# Fitting a nanobody to an acidic helix

An aspartate at the end of a helix is the landmark of this site on the copper iron binding protein of Helicobacter cetorum. Arginines and a tyrosine from the nanobody converge on its carboxylate. All structures and binding effects here are predictions, not measurements, and may be mistaken.

Target sequence: MKASFFVPTITSGSCIERLESYIGDLDGVSHVDVSVAKKKVLVKFSSATSTKAIVEAIRDAGYEAMFNAEEDF

Starting nanobody: DVQLQASGGGSVQAGGSLRLSCVASQNISIFKVMGWYRQVPGSQRERVALILRDSGFYAGSVEGRFTISRDNAKNSIYLQMNNLKPEDSAVYYCRAKSPEAYWGQGTQVTVSS

This is the structural model for those sequences.
């Protein structure tokens, strides 16, 4: 499964590894791609996690996060 | 096939320091994310610190006091805990993910005032 998350509070490349670590630590997550320019995070994941859990991980990392299925890439 | 052995816990007075160690049975370069969690009885395990490559990331409650590091030659990660507070008392667990998750045995940290 793949989902894209809007993270409006991404401001610089220093966000990338923090987001990668928090999201990548979730069971079921296999790939994380952070776009500073688009303020988006693409996540590949299995049914062992959910879009809700990924949003919570982004918030635990200290960022605002929104999931909107209509904006999937 | 992957085993993680945590150690270095103990009792210390508030303001003291401890250094936790986690030794892996395999080369730690196979793990993308490693870290430390802690748990007090009756609560969920909480994330304390993560390391991705050479970058460490910390829970707000420990920021500036704890430092995660790794030593590939010793197949180990470490948690240096300074300025310990009674609320840091917990069982500490190491974790490694690649993308399969592995947990170490806990090591008890007790901080007395």
């Amino acid at each position: 499964m793949k989902a894209s998350f809007f993270v409006p509070t991404i401001t610089s490349g220093s966000c990338i590894e923090r987001l990668e670590s928090y999201i990548g630590d979730l069971d079921g997550v296999s790939h994380v791609d952070v776009s500073v320019a688009k303020k988006k995070v693409l996540v590949k994941f299995s049914s062992a996690t959910s879009t809700k859990a990924i949003v919570e991980a982004i918030r635990d990392a200290g960022y605002e996060a929104m999931f909107n299925a209509e904006e999937d890439f | 096939d992957v085993q993680l052995q945590a150690s270095g816990g103990g009792s210390v007075q508030a303001g003291g320091s401890l250094r936790l160690s986690c030794v892996a049975s395999q080369n730690i370069s196979i793990f993308k994310v490693m870290g430390w969690y802690r748990q007090v009885p009756g609560s969920q395990r909480e994330r304390v610190a993560l390391i991705l490559r050479d970058s460490g990331f910390y829970a707000g409650s420990v920021e500036g006091r704890f430092t995660i590091s790794r030593d590939n030659a010793k197949n180990s990660i470490y948690l240096q805990m300074n300025n310990l507070k009674p609320e840091d008392s917990a069982v500490y667990y190491c974790r490694a993910k690649s993308p399969e998750a592995y947990w170490g045995q806990g090591t008890q940290v007790t901080v007395s005032s």

Numbering runs sequentially along each chain, without an antibody scheme. The aspartate is target D25, held by binder Y37, R47 and R95. The binder's CDR2 covers the helix from target E17 onward, while CDR3 meets the following loop, target L26 to V29. Each mutant is built on and compared with the incumbent, the best design so far. All changes are in the binder.

## The helix face and its margins

Problem: What do L52I in CDR2 and A101V in CDR3 do to the starting design?

Solution: The pair is computed to be strongly unfavorable. Binder L52 rests against target E17, E20 and S21, while A101 grazes target D27. Both replacements branch close to the backbone, but the mutant cannot be placed reliably, and neither change can be blamed alone.

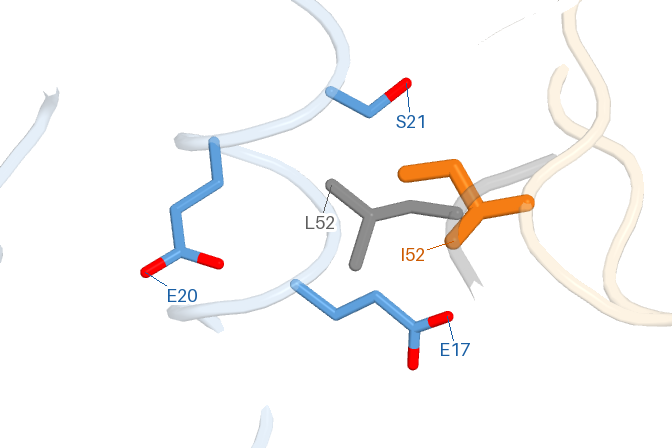
L52I beside target E17, E20 and S21, with the old side chain gray, the new one orange and target residues blue. Throughout, dashed lines are the polar contacts of just the one model drawn; only those that persist from model to model count as bonds in the text.

Problem: How does V33A in CDR1 fare with P99N in CDR3?

Solution: This mutant is computed to be very unfavorable. Binder V33 covers target S21 and G24, and P99 skims target V29. No dependable complex emerges. Alanine may leave a gap over the helix, though its effect cannot be separated from that of P99N.

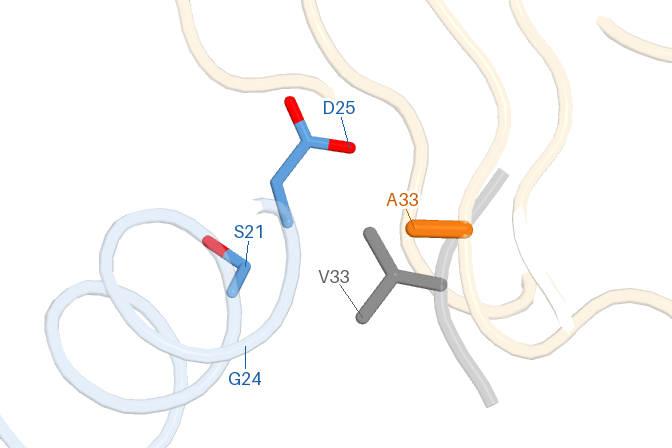
V33A with target S21, G24 and D25.

Problem: What happens when CDR2 takes F57R and Y58A?

Solution: The result is computed to be unfavorable. Binder F57 lies across target E17, R18 and S21, with Y58 just reaching target Y22. The mutant's placement is uncertain. Arginine could pair with E17 but might repel R18, and both aromatic surfaces disappear together.

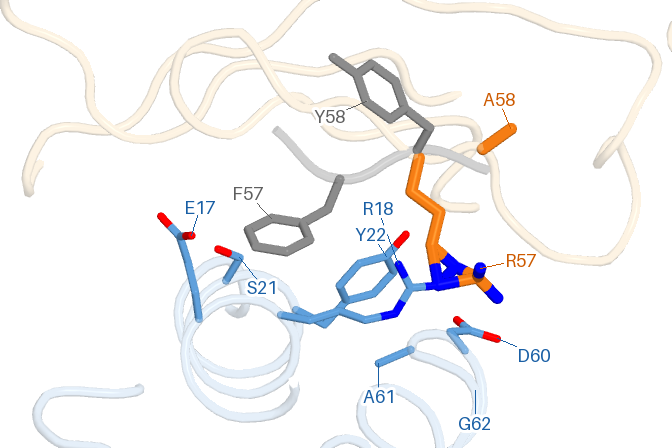
F57R and Y58A near target E17, R18, S21, Y22 and D60 to G62.

Problem: What comes of combining K32I in CDR1 with L52I?

Solution: The combination is computed to be favorable and becomes the incumbent. Binder K32 has no steady partner, whereas I32 brushes target S30. I52 keeps leucine's contacts with target E17, E20 and S21, although binder F57 leaves S21. Since L52I also appears in an unfavorable pair, its companion seems to matter, but neither change is tested alone.

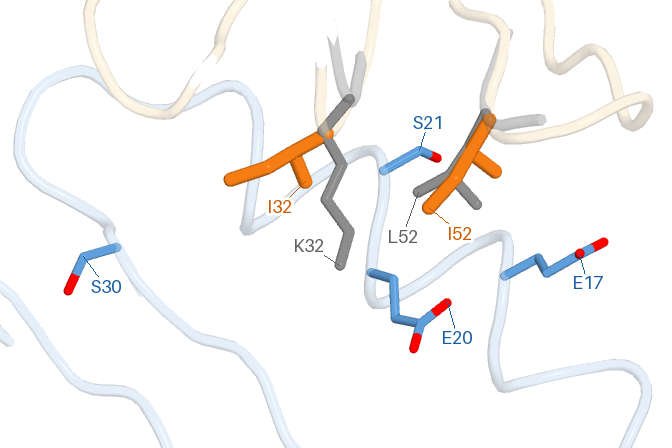
L52I and K32I with target E17, E20, S21 and S30.

## The loop backbone and the CDR2 patch

Problem: How does CDR3 respond to K97V and P99L?

Solution: These changes are computed to be highly unfavorable. Binder K97 hydrogen-bonds to the backbone of target G24, L26 and V29, and P99 now sits against target S30. The mutant has no trustworthy placement. Valine's side chain cannot donate those bonds, a plausible cause, though P99L may contribute.

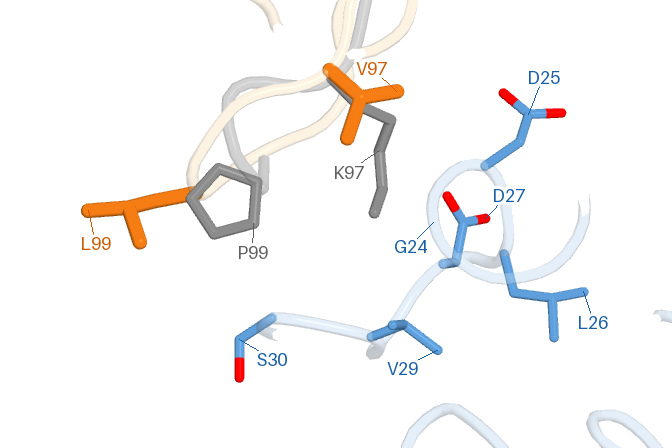
K97V and P99L laid onto the earlier design's pose, with target G24 to D27, V29 and S30.

Problem: What is the effect of F57I with Y58N?

Solution: The effect is computed to be strongly unfavorable. In the incumbent, F57 spans target E17, R18 and Y22, and Y58 lightly meets Y22. The new contacts cannot be established, but the replacements may match this patch less well than the flat rings do.

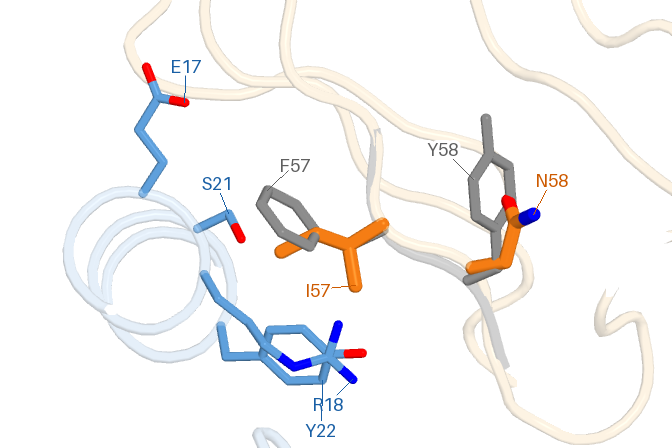
F57I and Y58N superimposed on the earlier design's pose, beside target E17, R18, S21 and Y22.

Problem: Does I52K suit this part of CDR2?

Solution: It is computed to be unfavorable. Binder I52 contacts target E17, E20 and S21, but K52 keeps only E20 and forms no salt bridge, while binder F57 regains S21. Nearby acids do not guarantee a charge pair, and covering their carbon stems with a compact nonpolar group appears more useful.

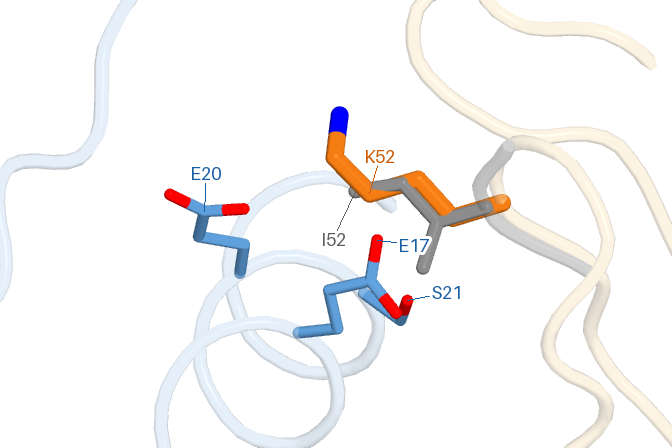
I52K beside target E17, E20 and S21.

Problem: What does adding a hydroxyl through F57Y do?

Solution: This small change is computed to be very unfavorable. Binder F57 lies against target E17, R18 and Y22, whereas the tyrosine mutant has no convincing bound arrangement. The hydroxyl may lack room or a hydrogen-bond partner.

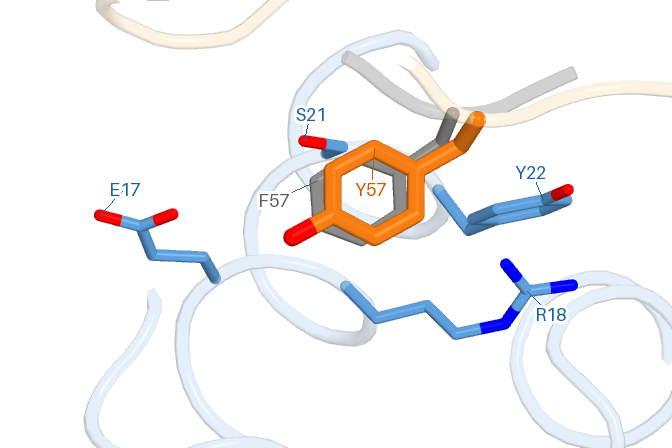
F57Y with target E17, R18, S21 and Y22.

## The rim along the target's loop and strand

Problem: How does P99E in CDR3 fare?

Solution: P99E is computed to be favorable and is carried forward. Like proline, glutamate leans on target S30. Elsewhere, binder I32 settles against target S30, R47 against target Y22, and S55 against target E17. E99 makes no salt bridge, so the benefit may come from a subtle reseating of the interface.

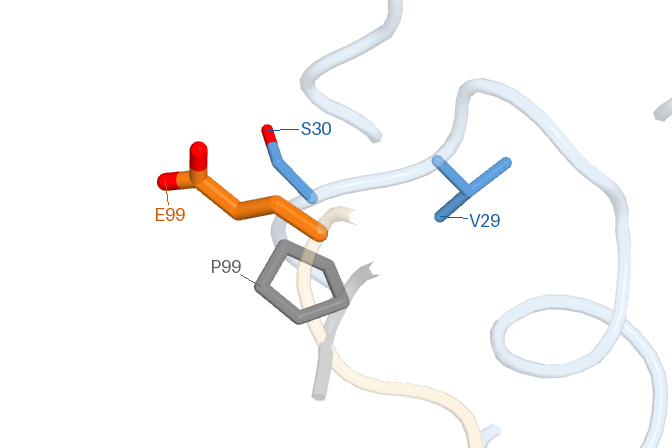
P99E next to target V29 and S30.

Problem: What follows from S29L in CDR1 and S98G in CDR3?

Solution: Together they are computed to be favorable, and both enter the incumbent. Binder position 29 has no steady target contact before or after, and position 98 still only skims target V29. The contacts do not explain the gain, although glycine permits backbone angles that might ease the CDR3 turn.

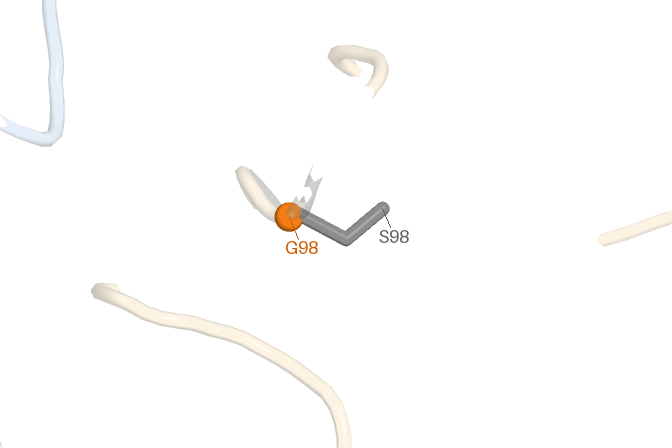
S98G, with no target residue close enough to be drawn.

Problem: What happens with G98Q and A101L?

Solution: The mutant is computed to be strongly unfavorable. Binder Q98 grazes target V29 as glycine does. L101 meets target D27 more fully than alanine, but binder R95 loses its salt bridge to D27. Trading a charge pair for nonpolar contact may be costly, as may giving up glycine's flexibility.

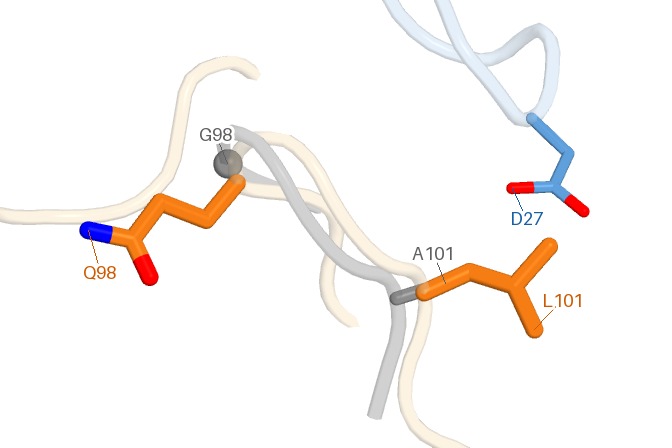
A101L and G98Q with target D27.

Problem: How does K97M compare with the incumbent?

Solution: It is computed to be highly unfavorable. Binder K97 runs along target D25 and D27 and bonds to the backbone of G24, L26 and V29. The mutant's position is unresolved. Methionine offers similar length without the amino group, suggesting that lysine's charged, hydrogen-bonding tip is what matters.

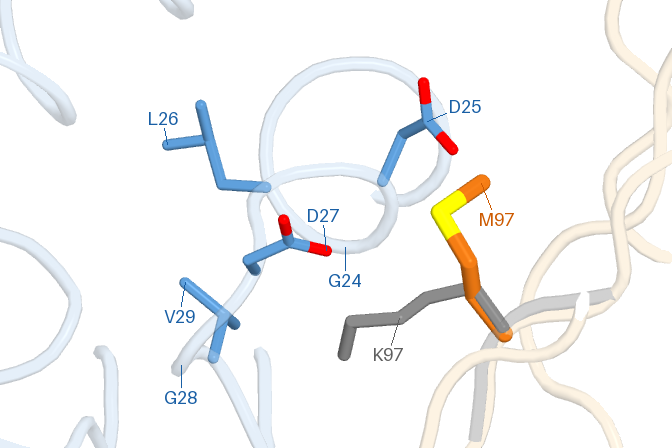
K97M laid onto the earlier design's pose, with target G24 to V29.

## Along the helix from D25 to E17

Problem: What do V33I in CDR1 and Y58F in CDR2 bring?

Solution: Though conservative, they are computed to be very unfavorable. Binder I33 adds target G24 to valine's contacts with S21 and D25. F58 brushes target R18 as well as Y22, and binder R95 gains contact with D25. These additions leave the outcome unexplained and show that more contact need not improve a design.

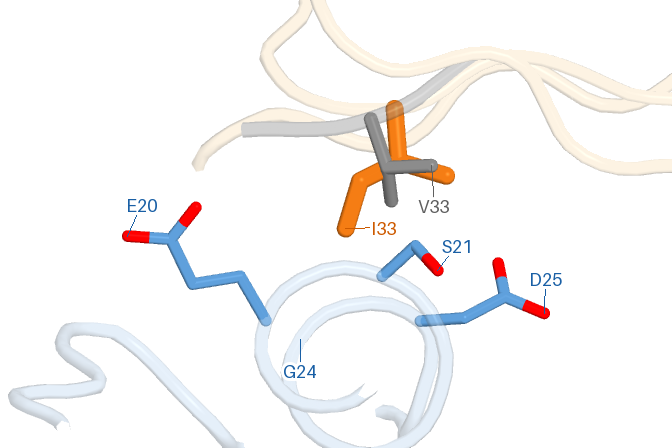
V33I among target E20, S21, G24 and D25.

Problem: What does a ring do in CDR2, as L50F?

Solution: The change is computed to be strongly unfavorable. Binder L50 fits against target S21, Y22 and D25. F50 loses Y22, as does binder F57, and the salt bridge from binder R47 to D25 disappears. The ring probably crowds its neighbors out of position.

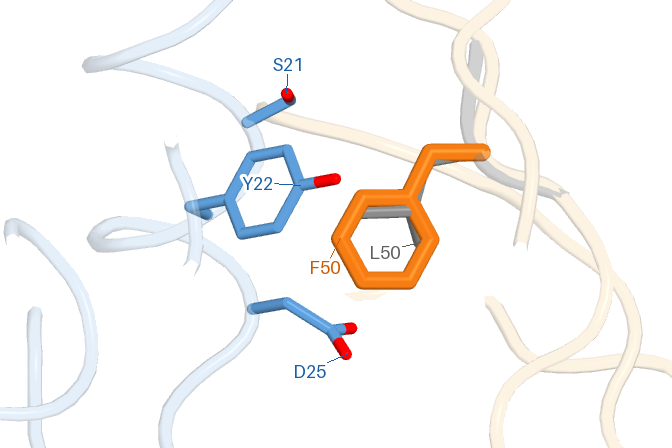
L50F with target S21, Y22 and D25.

Problem: How do I52Y and E99L fare together?

Solution: This pair is computed to be unfavorable. Binder Y52 keeps isoleucine's contacts and adds a hydrogen bond to target E20, while binder R47 gains a salt bridge to target D60. However, L99 gives up glutamate's light touch on target V29 and S30, binder V33 leaves target S21, and F57 leaves target Y22. The losses may outweigh the new bonds.

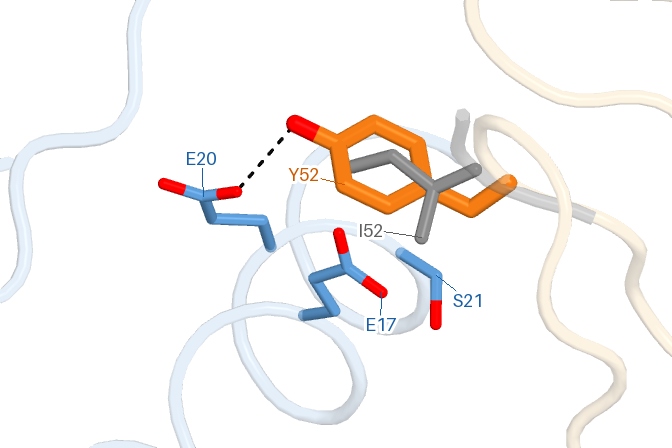
I52Y beside target E17, E20 and S21.

Problem: How does CDR2 respond to the larger ring of F57W?

Solution: The change is computed to be very unfavorable. Binder F57 covers target E17, R18 and Y22, but with tryptophan no reliable complex is found. Since tyrosine also fares poorly, this patch seems to call for phenylalanine's particular size and shape.

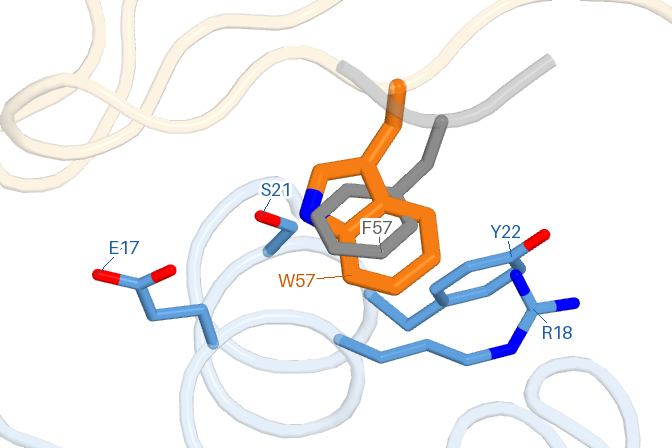
F57W with target E17, R18, S21 and Y22.

Problem: What about I52F alone?

Solution: I52F is computed to be highly unfavorable. Like isoleucine, the ring meets target E17, E20 and S21, and binder F57 regains S21. However, binder R53 no longer lies along E17 and loses its salt bridge to E20. Phenylalanine's bulk seems to disturb the adjacent arginine.

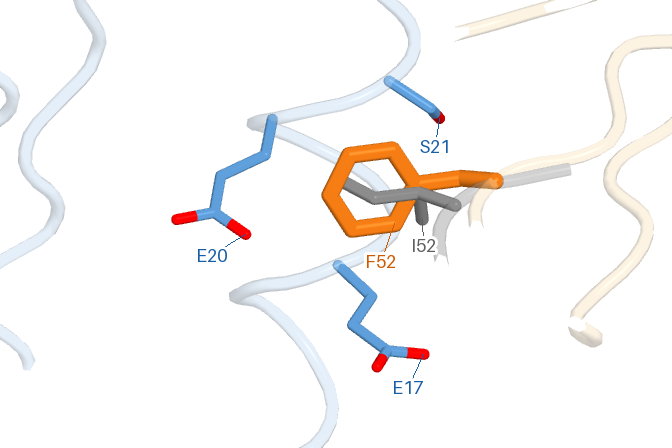
I52F beside target E17, E20 and S21.

Problem: What comes of F57L in CDR2 with G98D in CDR3?

Solution: This mutant is computed to be strongly unfavorable. Binder F57 rests on target E17, R18 and Y22, and G98 skims target V29, but their replacements cannot be placed with confidence. Leucine lacks the flat ring, and aspartate may restrict the turn or repel the target's acids. Either change could be responsible.

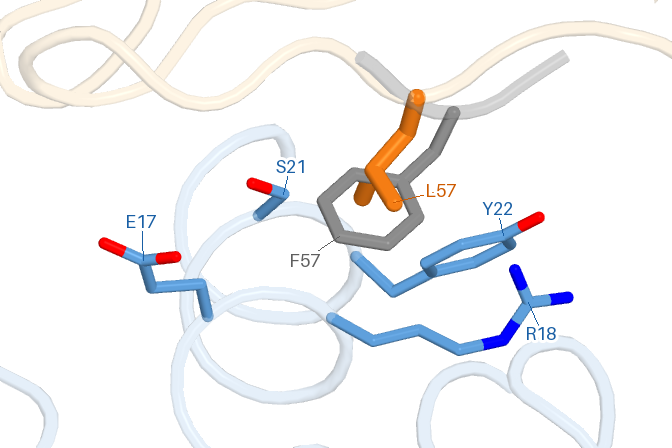
F57L with target E17, R18, S21 and Y22.

## The whole interface

The best design carries S29L, K32I, L52I, S98G and P99E. It is computed to be far more favorable than the start, and its interface is predicted with moderate confidence.

Final nanobody: DVQLQASGGGSVQAGGSLRLSCVASQNILIFIVMGWYRQVPGSQRERVALIIRDSGFYAGSVEGRFTISRDNAKNSIYLQMNNLKPEDSAVYYCRAKGEEAYWGQGTQVTVSS

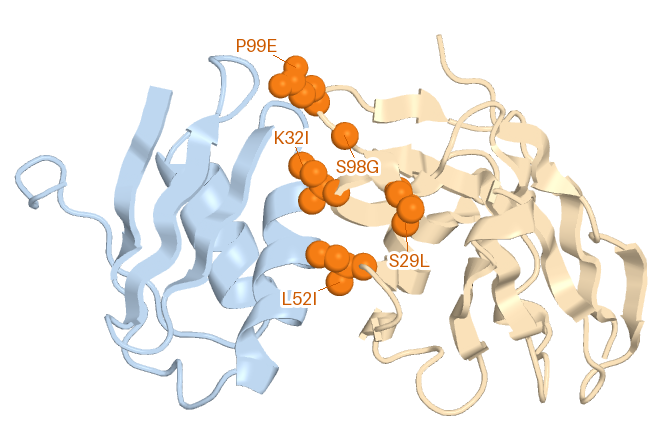
The final complex, with the target pale blue, the binder pale orange and the side chains that differ from the start as orange spheres.

The predictions favor a binder that meets this target's acids with positive charges and hydrogen-bond donors. Binder Y37, R47 and R95 surround target D25, with R95 also reaching D27. Binder R53 pairs with target E17 and E20, helped at E17 by binder S55. Position 97 appears to need lysine's amino group for the backbone of target G24, L26 and V29.

Over the helix, the predictions favor closely fitted nonpolar side chains: valine at binder position 33, leucine at 50, isoleucine at 52 and phenylalanine at 57. At the rim they favor glutamate at 99, while I32 with I52, and L29 with G98, are supported as pairs.

They weigh against replacing binder F57 or K97, putting phenylalanine at 50, and putting a ring or lysine at 52. Added bulk looks especially costly when it displaces an existing salt bridge to target E20, D25 or D27.